# Substitutions in a minibinder against a Cuscuta ubiquitin-like protease domain

A tryptophan, the only one at this site, sits on a strand of the target, a ubiquitin-like protease family profile domain-containing protein from Cuscuta subgen. Cuscuta. The site also spans neighbouring strands, loops and helices. Every structure and binding outcome here comes from computation, not experiment.

Target sequence: MTLIPYNTGNHWVLVAIDMAAETIYYLDSLGGIPSKDLEEIMNQGVTINHAQKSKKRLNLKWVRVMCPKQTGGVECGCFVMKYMKDIVSDVNRLK

Starting minibinder, 88 residues: MGFDAEYYKGLSKDEGKLFAFGALANQKNAVKNGKPEELKAFTEEMIKVLKKVDDKSIKKAVKAIEKIMKDPKKYEKYFKEGMKEILS

In silico complex, binder last:
């Protein structure tokens, strides 16, 4: 599992890549969706990285993870750190 | 540290390449939003993580990330260079 903090320009989200599950999890405390730009970059990088290691077709999907929503104007970096700690302790929380 | 450094200890080469895609995506987006200085400290932390991975493609991608930080006006060129190095 590869954990990547990402700044959307307004707040922090977490992108979690599980190559074994062929899934990219998107964790946004404000409930947003990944931008097209982010999807294109990550899809390209993951797809080509997979093709270097396997002849099998990659069936990559994006999953928006239900996570605690931020209800105030507080900076969302703390939520990303919390998501990272929770995932390290129990990866099943993404499902 | 700005994020969990213990998690990033011992990244594999494959995990490091995925993390480098994330670093390039963050840099590209920061420049596009006119806010490259706001992510400087975070980007420096990402570079520290990437430098722990002994891989030529990742080292070259780090140089591309550093070029974006030094000359944001050319970020599209350096972004393409970084992606090419990781994917080769």

All substitutions are in the binder. Each trial modifies the current lead, initially the starting design, and is compared with it.

## Trial 1: p.Asp4Glu, p.Glu15Asp, p.Lys35Leu and p.Phe79Trp

This set is predicted to be harmless but brings no gain, so the current lead stays. In helix 1, the shorter Asp15 hydrogen-bonds to the backbone of target Met1, while loop residue Leu35 cannot keep lysine's bond to target Gly9. Trp79 rests on target Ile41 as phenylalanine did, and Glu4 makes no lasting contact. Gains and losses may cancel.

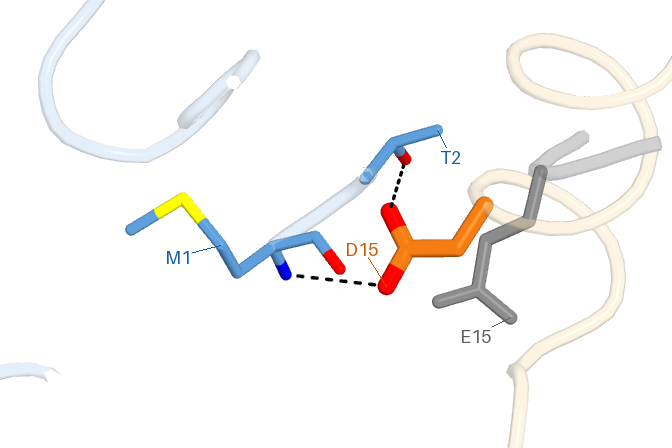
p.Glu15Asp beside target Met1 and Thr2, with the old side chain gray, the new one orange and target residues blue. Here and below, any dashes link polar atoms that lie close in one sampled model; the description keeps to bonds found in a majority of the models.

## Trial 2: p.Phe21Tyr, p.Ala25Tyr, p.Ile86Leu and p.Leu87Gln

The combination is predicted to be very harmful and is dropped. No reliable binding arrangement emerges. In the current lead, Phe21 lies against target Met42 and Gly45, Ala25 against target Tyr6 and Ile41, and Leu87 against target Ile48; Ile86 has no stable partner. Added bulk and polarity may disturb this largely nonpolar fit.

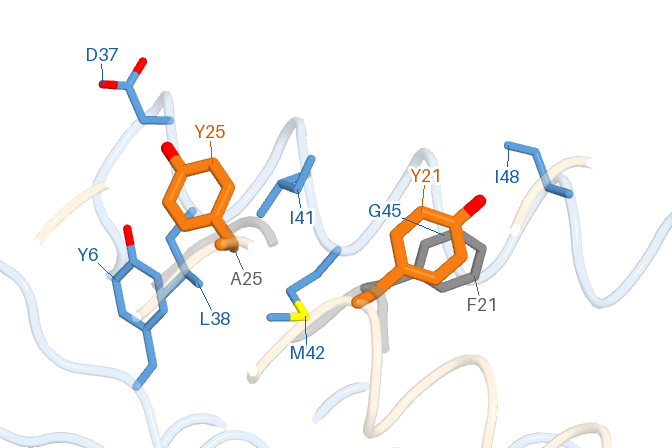
p.Phe21Tyr and p.Ala25Tyr near target Tyr6, Ile41, Met42 and Gly45.

## Trial 3: p.Leu18Phe, p.Ala25Lys, p.Leu87Phe and p.Ser88Thr

These four substitutions are predicted to be severely harmful and are discarded. The binder's placement becomes uncertain. Leu18, in helix 1, normally nestles among target Thr2, Ile17, Met19 and Val46, whereas Ser88 only grazes target Gln52. Larger side chains at 18, 25 and 87 could crowd the interface, though none is tested alone.

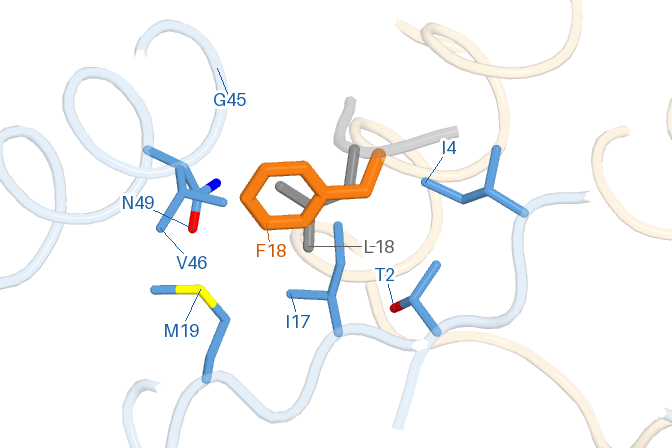
p.Leu18Phe among target Thr2, Ile17, Met19 and Val46.

## Trial 4: p.Asp4Gln and p.Gly22Tyr

A strongly harmful effect is predicted, and the current lead stands. Gly22, in helix 1, only brushes the target. Tyr22 reaches target Ile4, Ile17, Met42 and Gly45 and bonds to the backbone of target Met42 and Val46. However, binder Phe21 loses target Met42, and binder Asn29 loses target Tyr6 and Asn7. With Gln4 making no persistent contact, the likely explanation is that the new ring displaces its neighbours.

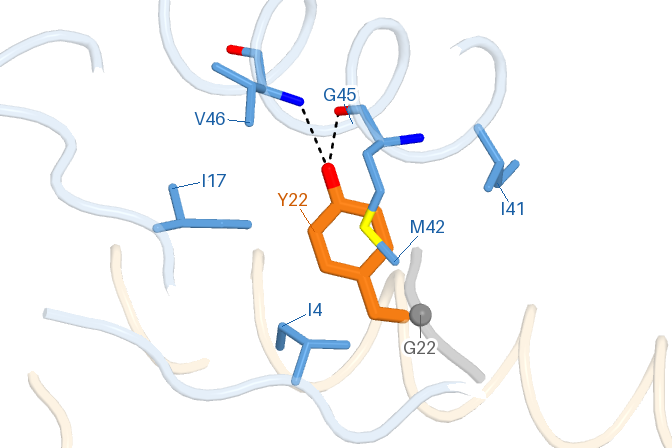
p.Gly22Tyr beside target Ile4, Ile17, Met42 and Val46.

## Trial 5: p.Phe19Tyr and p.Gly22Ala

This pair is predicted to be very harmful and is not kept. The complex cannot be modelled with confidence. Phe19, in helix 1, originally skims target Thr2, Leu3 and Ile4. Even a methyl group at 22 may be too much, although the added hydroxyl at 19 could also be responsible.

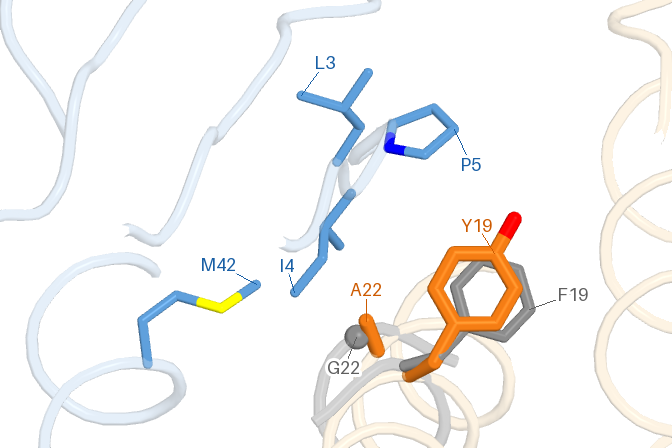
p.Phe19Tyr and p.Gly22Ala near target Leu3, Ile4, Pro5 and Met42.

## Trial 6: p.Gly22Asp and p.Met83Arg

Together these are predicted to be severely harmful, so neither carries forward. No dependable pose is found. Both put charge near hydrophobic target residues: position 22 faces Ile4 and Met42, and binder Met83, in helix 4, covers Ile41. Burying charge is costly, and all three replacements of Gly22 fit the inference that there is little room there.

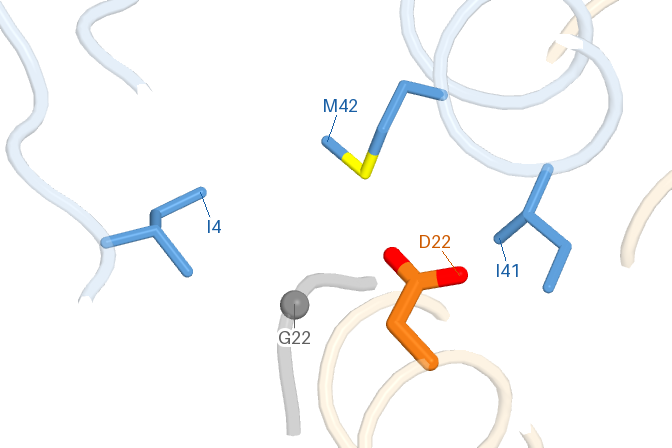
p.Gly22Asp, with the variant laid onto the earlier design's pose, near target Ile4, Ile41 and Met42.

## Trial 7: p.Phe3Leu and p.Leu87Val

The pair is predicted to be helpful and becomes the current lead. Loop residue Leu3 settles on target Pro5, where phenylalanine had no steady partner. Val87 keeps target Ile48 and adds a backbone hydrogen bond to target Gln52. Binder Phe19 and Phe21 also gain target Ile4 and Asn49, respectively. Compact nonpolar side chains may let the binder seat more closely.

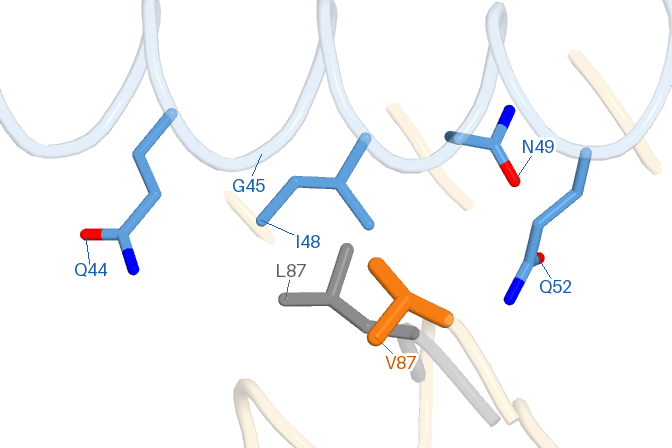
p.Leu87Val beside target Ile48, Asn49 and Gln52.

## Trial 8: p.Glu15Gln and p.Gln27Val

A helpful effect is predicted, and both helix 1 substitutions join the current lead. Glu15 only skirted the target's N-terminus, while the neutral Gln15 hydrogen-bonds to the backbone of target Met1. Position 27 has no regular contact before or after. The bond may contribute, but Asp15 formed one in trial 1 without a net gain.

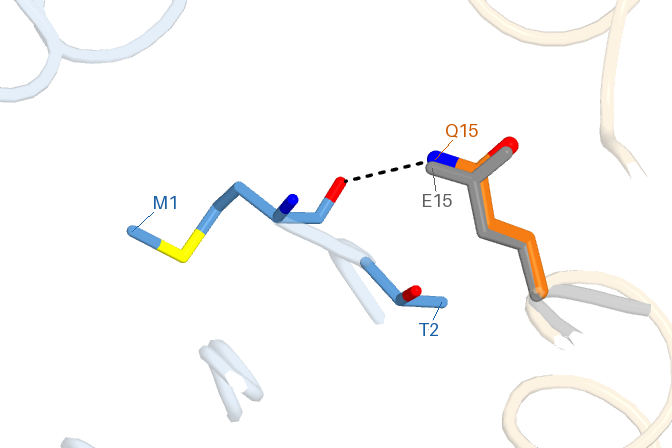
p.Glu15Gln beside target Met1 and Thr2.

## Trial 9: p.Val49Ile and p.Asp55Ser

These substitutions are predicted to be harmless, with no benefit, and are left out. Neither position, in helix 2 and a loop respectively, engages the target in either form. Binder Gln15 loses its bond to target Met1, suggesting that this bond alone matters little.

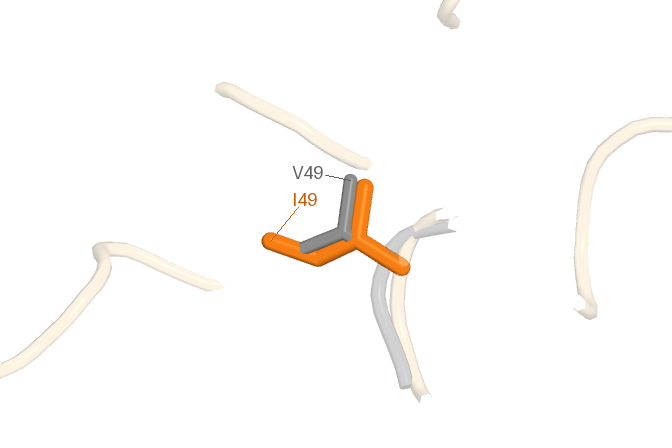
p.Val49Ile, with no target residue close enough to be drawn.

## Trial 10: p.Tyr8Leu and p.Phe19Leu

The change is predicted to be harmful and is set aside. Leucine at loop position 8 cannot reproduce tyrosine's hydrogen bond to the backbone of target Leu3. Leu19 only grazes target Ile4, which the phenylalanine ring covered, and binder Leu3 leaves target Pro5. The hold on the target's first strand appears to loosen.

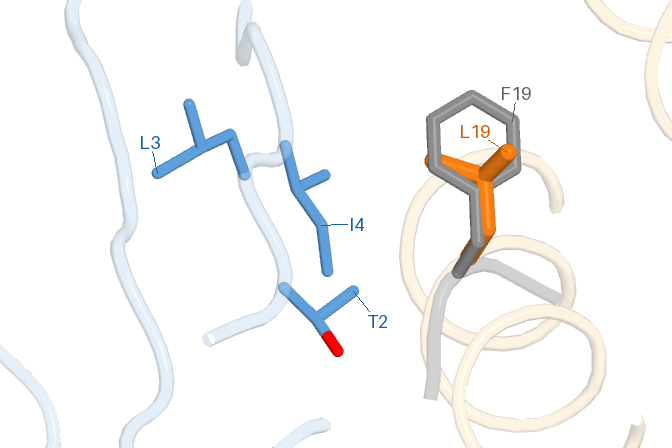
p.Phe19Leu near target Thr2, Leu3 and Ile4.

## Trial 11: p.Tyr7Lys and p.Asn33Lys

Adding these lysines is predicted to be harmful, so the current lead stays. Its loop residue Tyr7 bonds to the backbone of target Met1 and Leu3 and leans on target Leu3 and Val88. Lys7 does neither, and binder Leu3, Gln15 and Phe19 also lose contacts. Position 33 remains marginal beside target Thr8 and Gly9, making the tyrosine's loss the likelier cause.

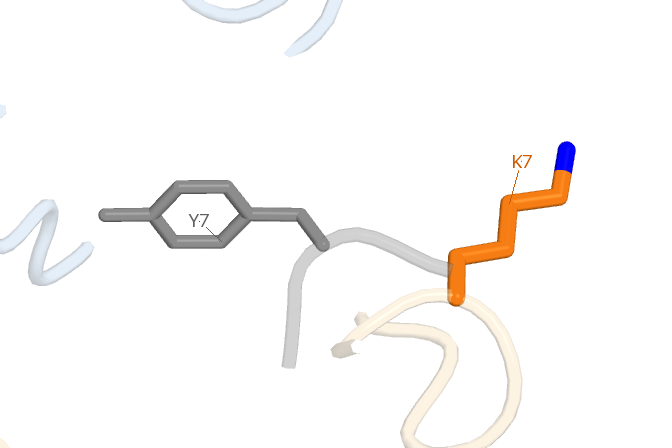
p.Tyr7Lys, with the old binder laid onto the new pose and no target residue close enough to be drawn.

## Trial 12: p.Met1Ala, p.Leu3Ile, p.Leu18Val and p.Asn33Asp

This set is predicted to be very harmful and is dropped. Ala1 gives up methionine's contacts with target Pro5, Trp12, Gly77 and Val80, and Ile3 loses target Pro5. The shorter Val18 retains target Thr2 and Ile17 but misses Met19 and Val46. Position 33 stays peripheral. Reduced hydrophobic burial at two patches probably explains the decline.

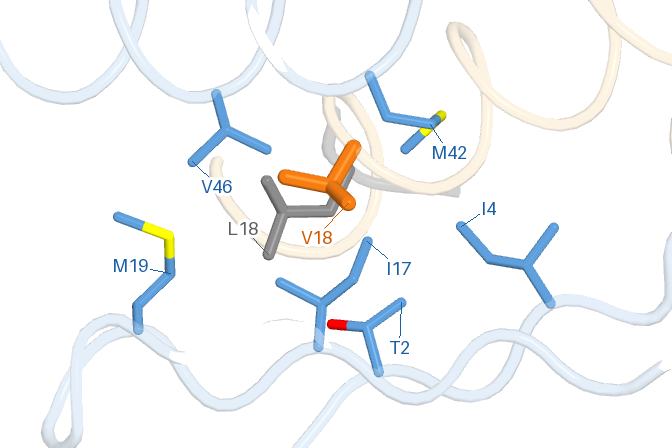
p.Leu18Val among target Thr2, Ile17, Met19 and Val46.

## Trial 13: p.Phe42Leu and p.Phe79Met

Replacing both rings is predicted to be harmful, and neither substitution is retained. In helix 2, Leu42 keeps target Pro5 and Trp12 and adds Tyr6, but binder Leu39 loses that tryptophan. In helix 4, Met79 hardly reaches target Ile41, which phenylalanine covered. Broad aromatic faces may fit these surfaces better.

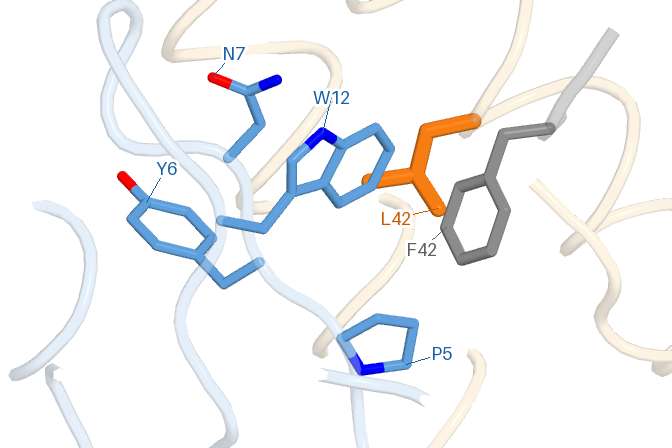
p.Phe42Leu beside target Pro5, Tyr6, Asn7 and Trp12.

## Trial 14: p.Gly2Ile, p.Ala5Ile, p.Lys28Tyr and p.Ala64Gln

The four are predicted to be helpful together and enter the current lead. Ile2 brings a branched side chain against target Pro5 and Trp12, where glycine had none to offer. In helix 1, Tyr28 trades lysine's salt bridge with target Asp37 for contact with target Ile41. Positions 5 and 64 form no lasting contacts. Extra nonpolar burial is a plausible cause.

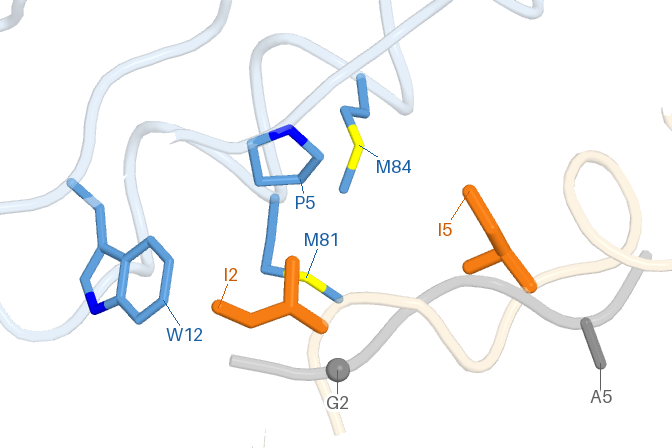
p.Gly2Ile and p.Ala5Ile near target Pro5, Trp12, Met81 and Met84.

## Trial 15: p.Tyr8Ile and p.Phe21Val

A severely harmful outcome is predicted, leaving the current lead in place. Ile8 touches target Leu3, Pro5 and Met84 but lacks tyrosine's backbone bond, and binder Tyr7 loses its bonds too. Val21 keeps target Met42 and Gly45 while exchanging Asn49 for Ile41. The new nonpolar contacts apparently cannot make up for the lost bonds and aromatic surface.

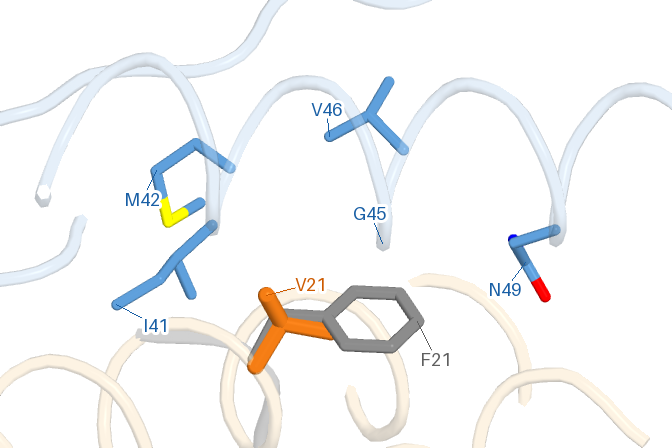
p.Phe21Val near target Ile41, Met42, Gly45 and Asn49.

## Trial 16: p.Tyr7Phe and p.Phe21Met

This pair is predicted to be harmful and is not adopted. Phe7 still lies on target Leu3 and Val88, and adds Met84, but without a hydroxyl it loses the backbone hydrogen bonds. Met21 keeps target Met42 and Gly45 but misses Asn49. Binder Gln15, Phe19 and Tyr28 also shed contacts. Both the hydroxyl at 7 and the ring at 21 may matter.

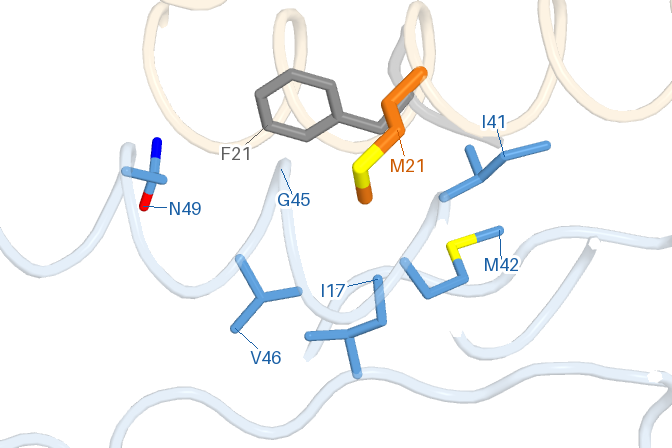
p.Phe21Met near target Met42, Gly45, Val46 and Asn49.

## The final design

The best design comes from trial 14 and carries p.Gly2Ile, p.Phe3Leu, p.Ala5Ile, p.Glu15Gln, p.Gln27Val, p.Lys28Tyr, p.Ala64Gln and p.Leu87Val. It is predicted to bind far better than the start, with a confidently modelled interface.

Final sequence: MILDIEYYKGLSKDQGKLFAFGALANVYNAVKNGKPEELKAFTEEMIKVLKKVDDKSIKKAVKQIEKIMKDPKKYEKYFKEGMKEIVS

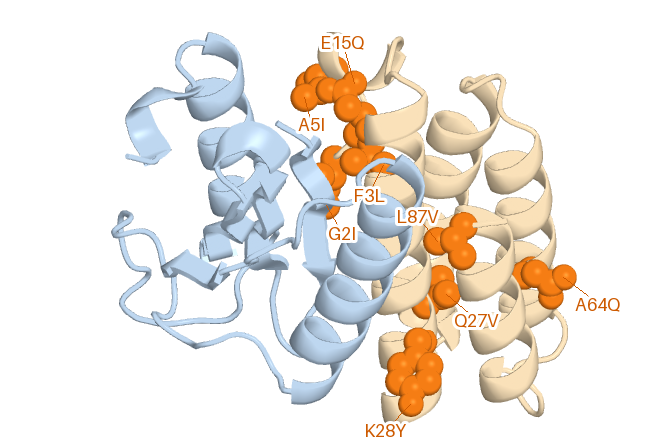
The final complex, with the target pale blue, the binder pale orange and side chains that differ from the start as orange spheres.

## What this target wants from a binder

Every trial combines substitutions, so individual preferences are inferences. The predictions favor nonpolar cover for target Pro5 and Trp12, from binder Ile2, Leu3, Leu39 and Phe42. They favor tyrosines at binder positions 7 and 8, which both pack and bond to the target's N-terminal backbone. Binder Asn26 and Asn29 add backbone bonds farther along, while Asp14 and Lys32 pair with target Lys53 and Asp37; these four are never varied.

In helix 1, the favored pattern is leucine at 18, phenylalanine at 19 and 21, glycine at 22 and alanine at 25. Target Ile41 suits the hydrophobic surfaces of binder Tyr28, Phe79 and Met83, and target Ile48 suits a compact Val87.

The predictions argue against any side chain at 22, bulk at 25, resizing Leu18, charge against the hydrophobic patches, and removing the tyrosine hydroxyls or the rings at 19 and 21. A new contact may bring no gain if it displaces established ones.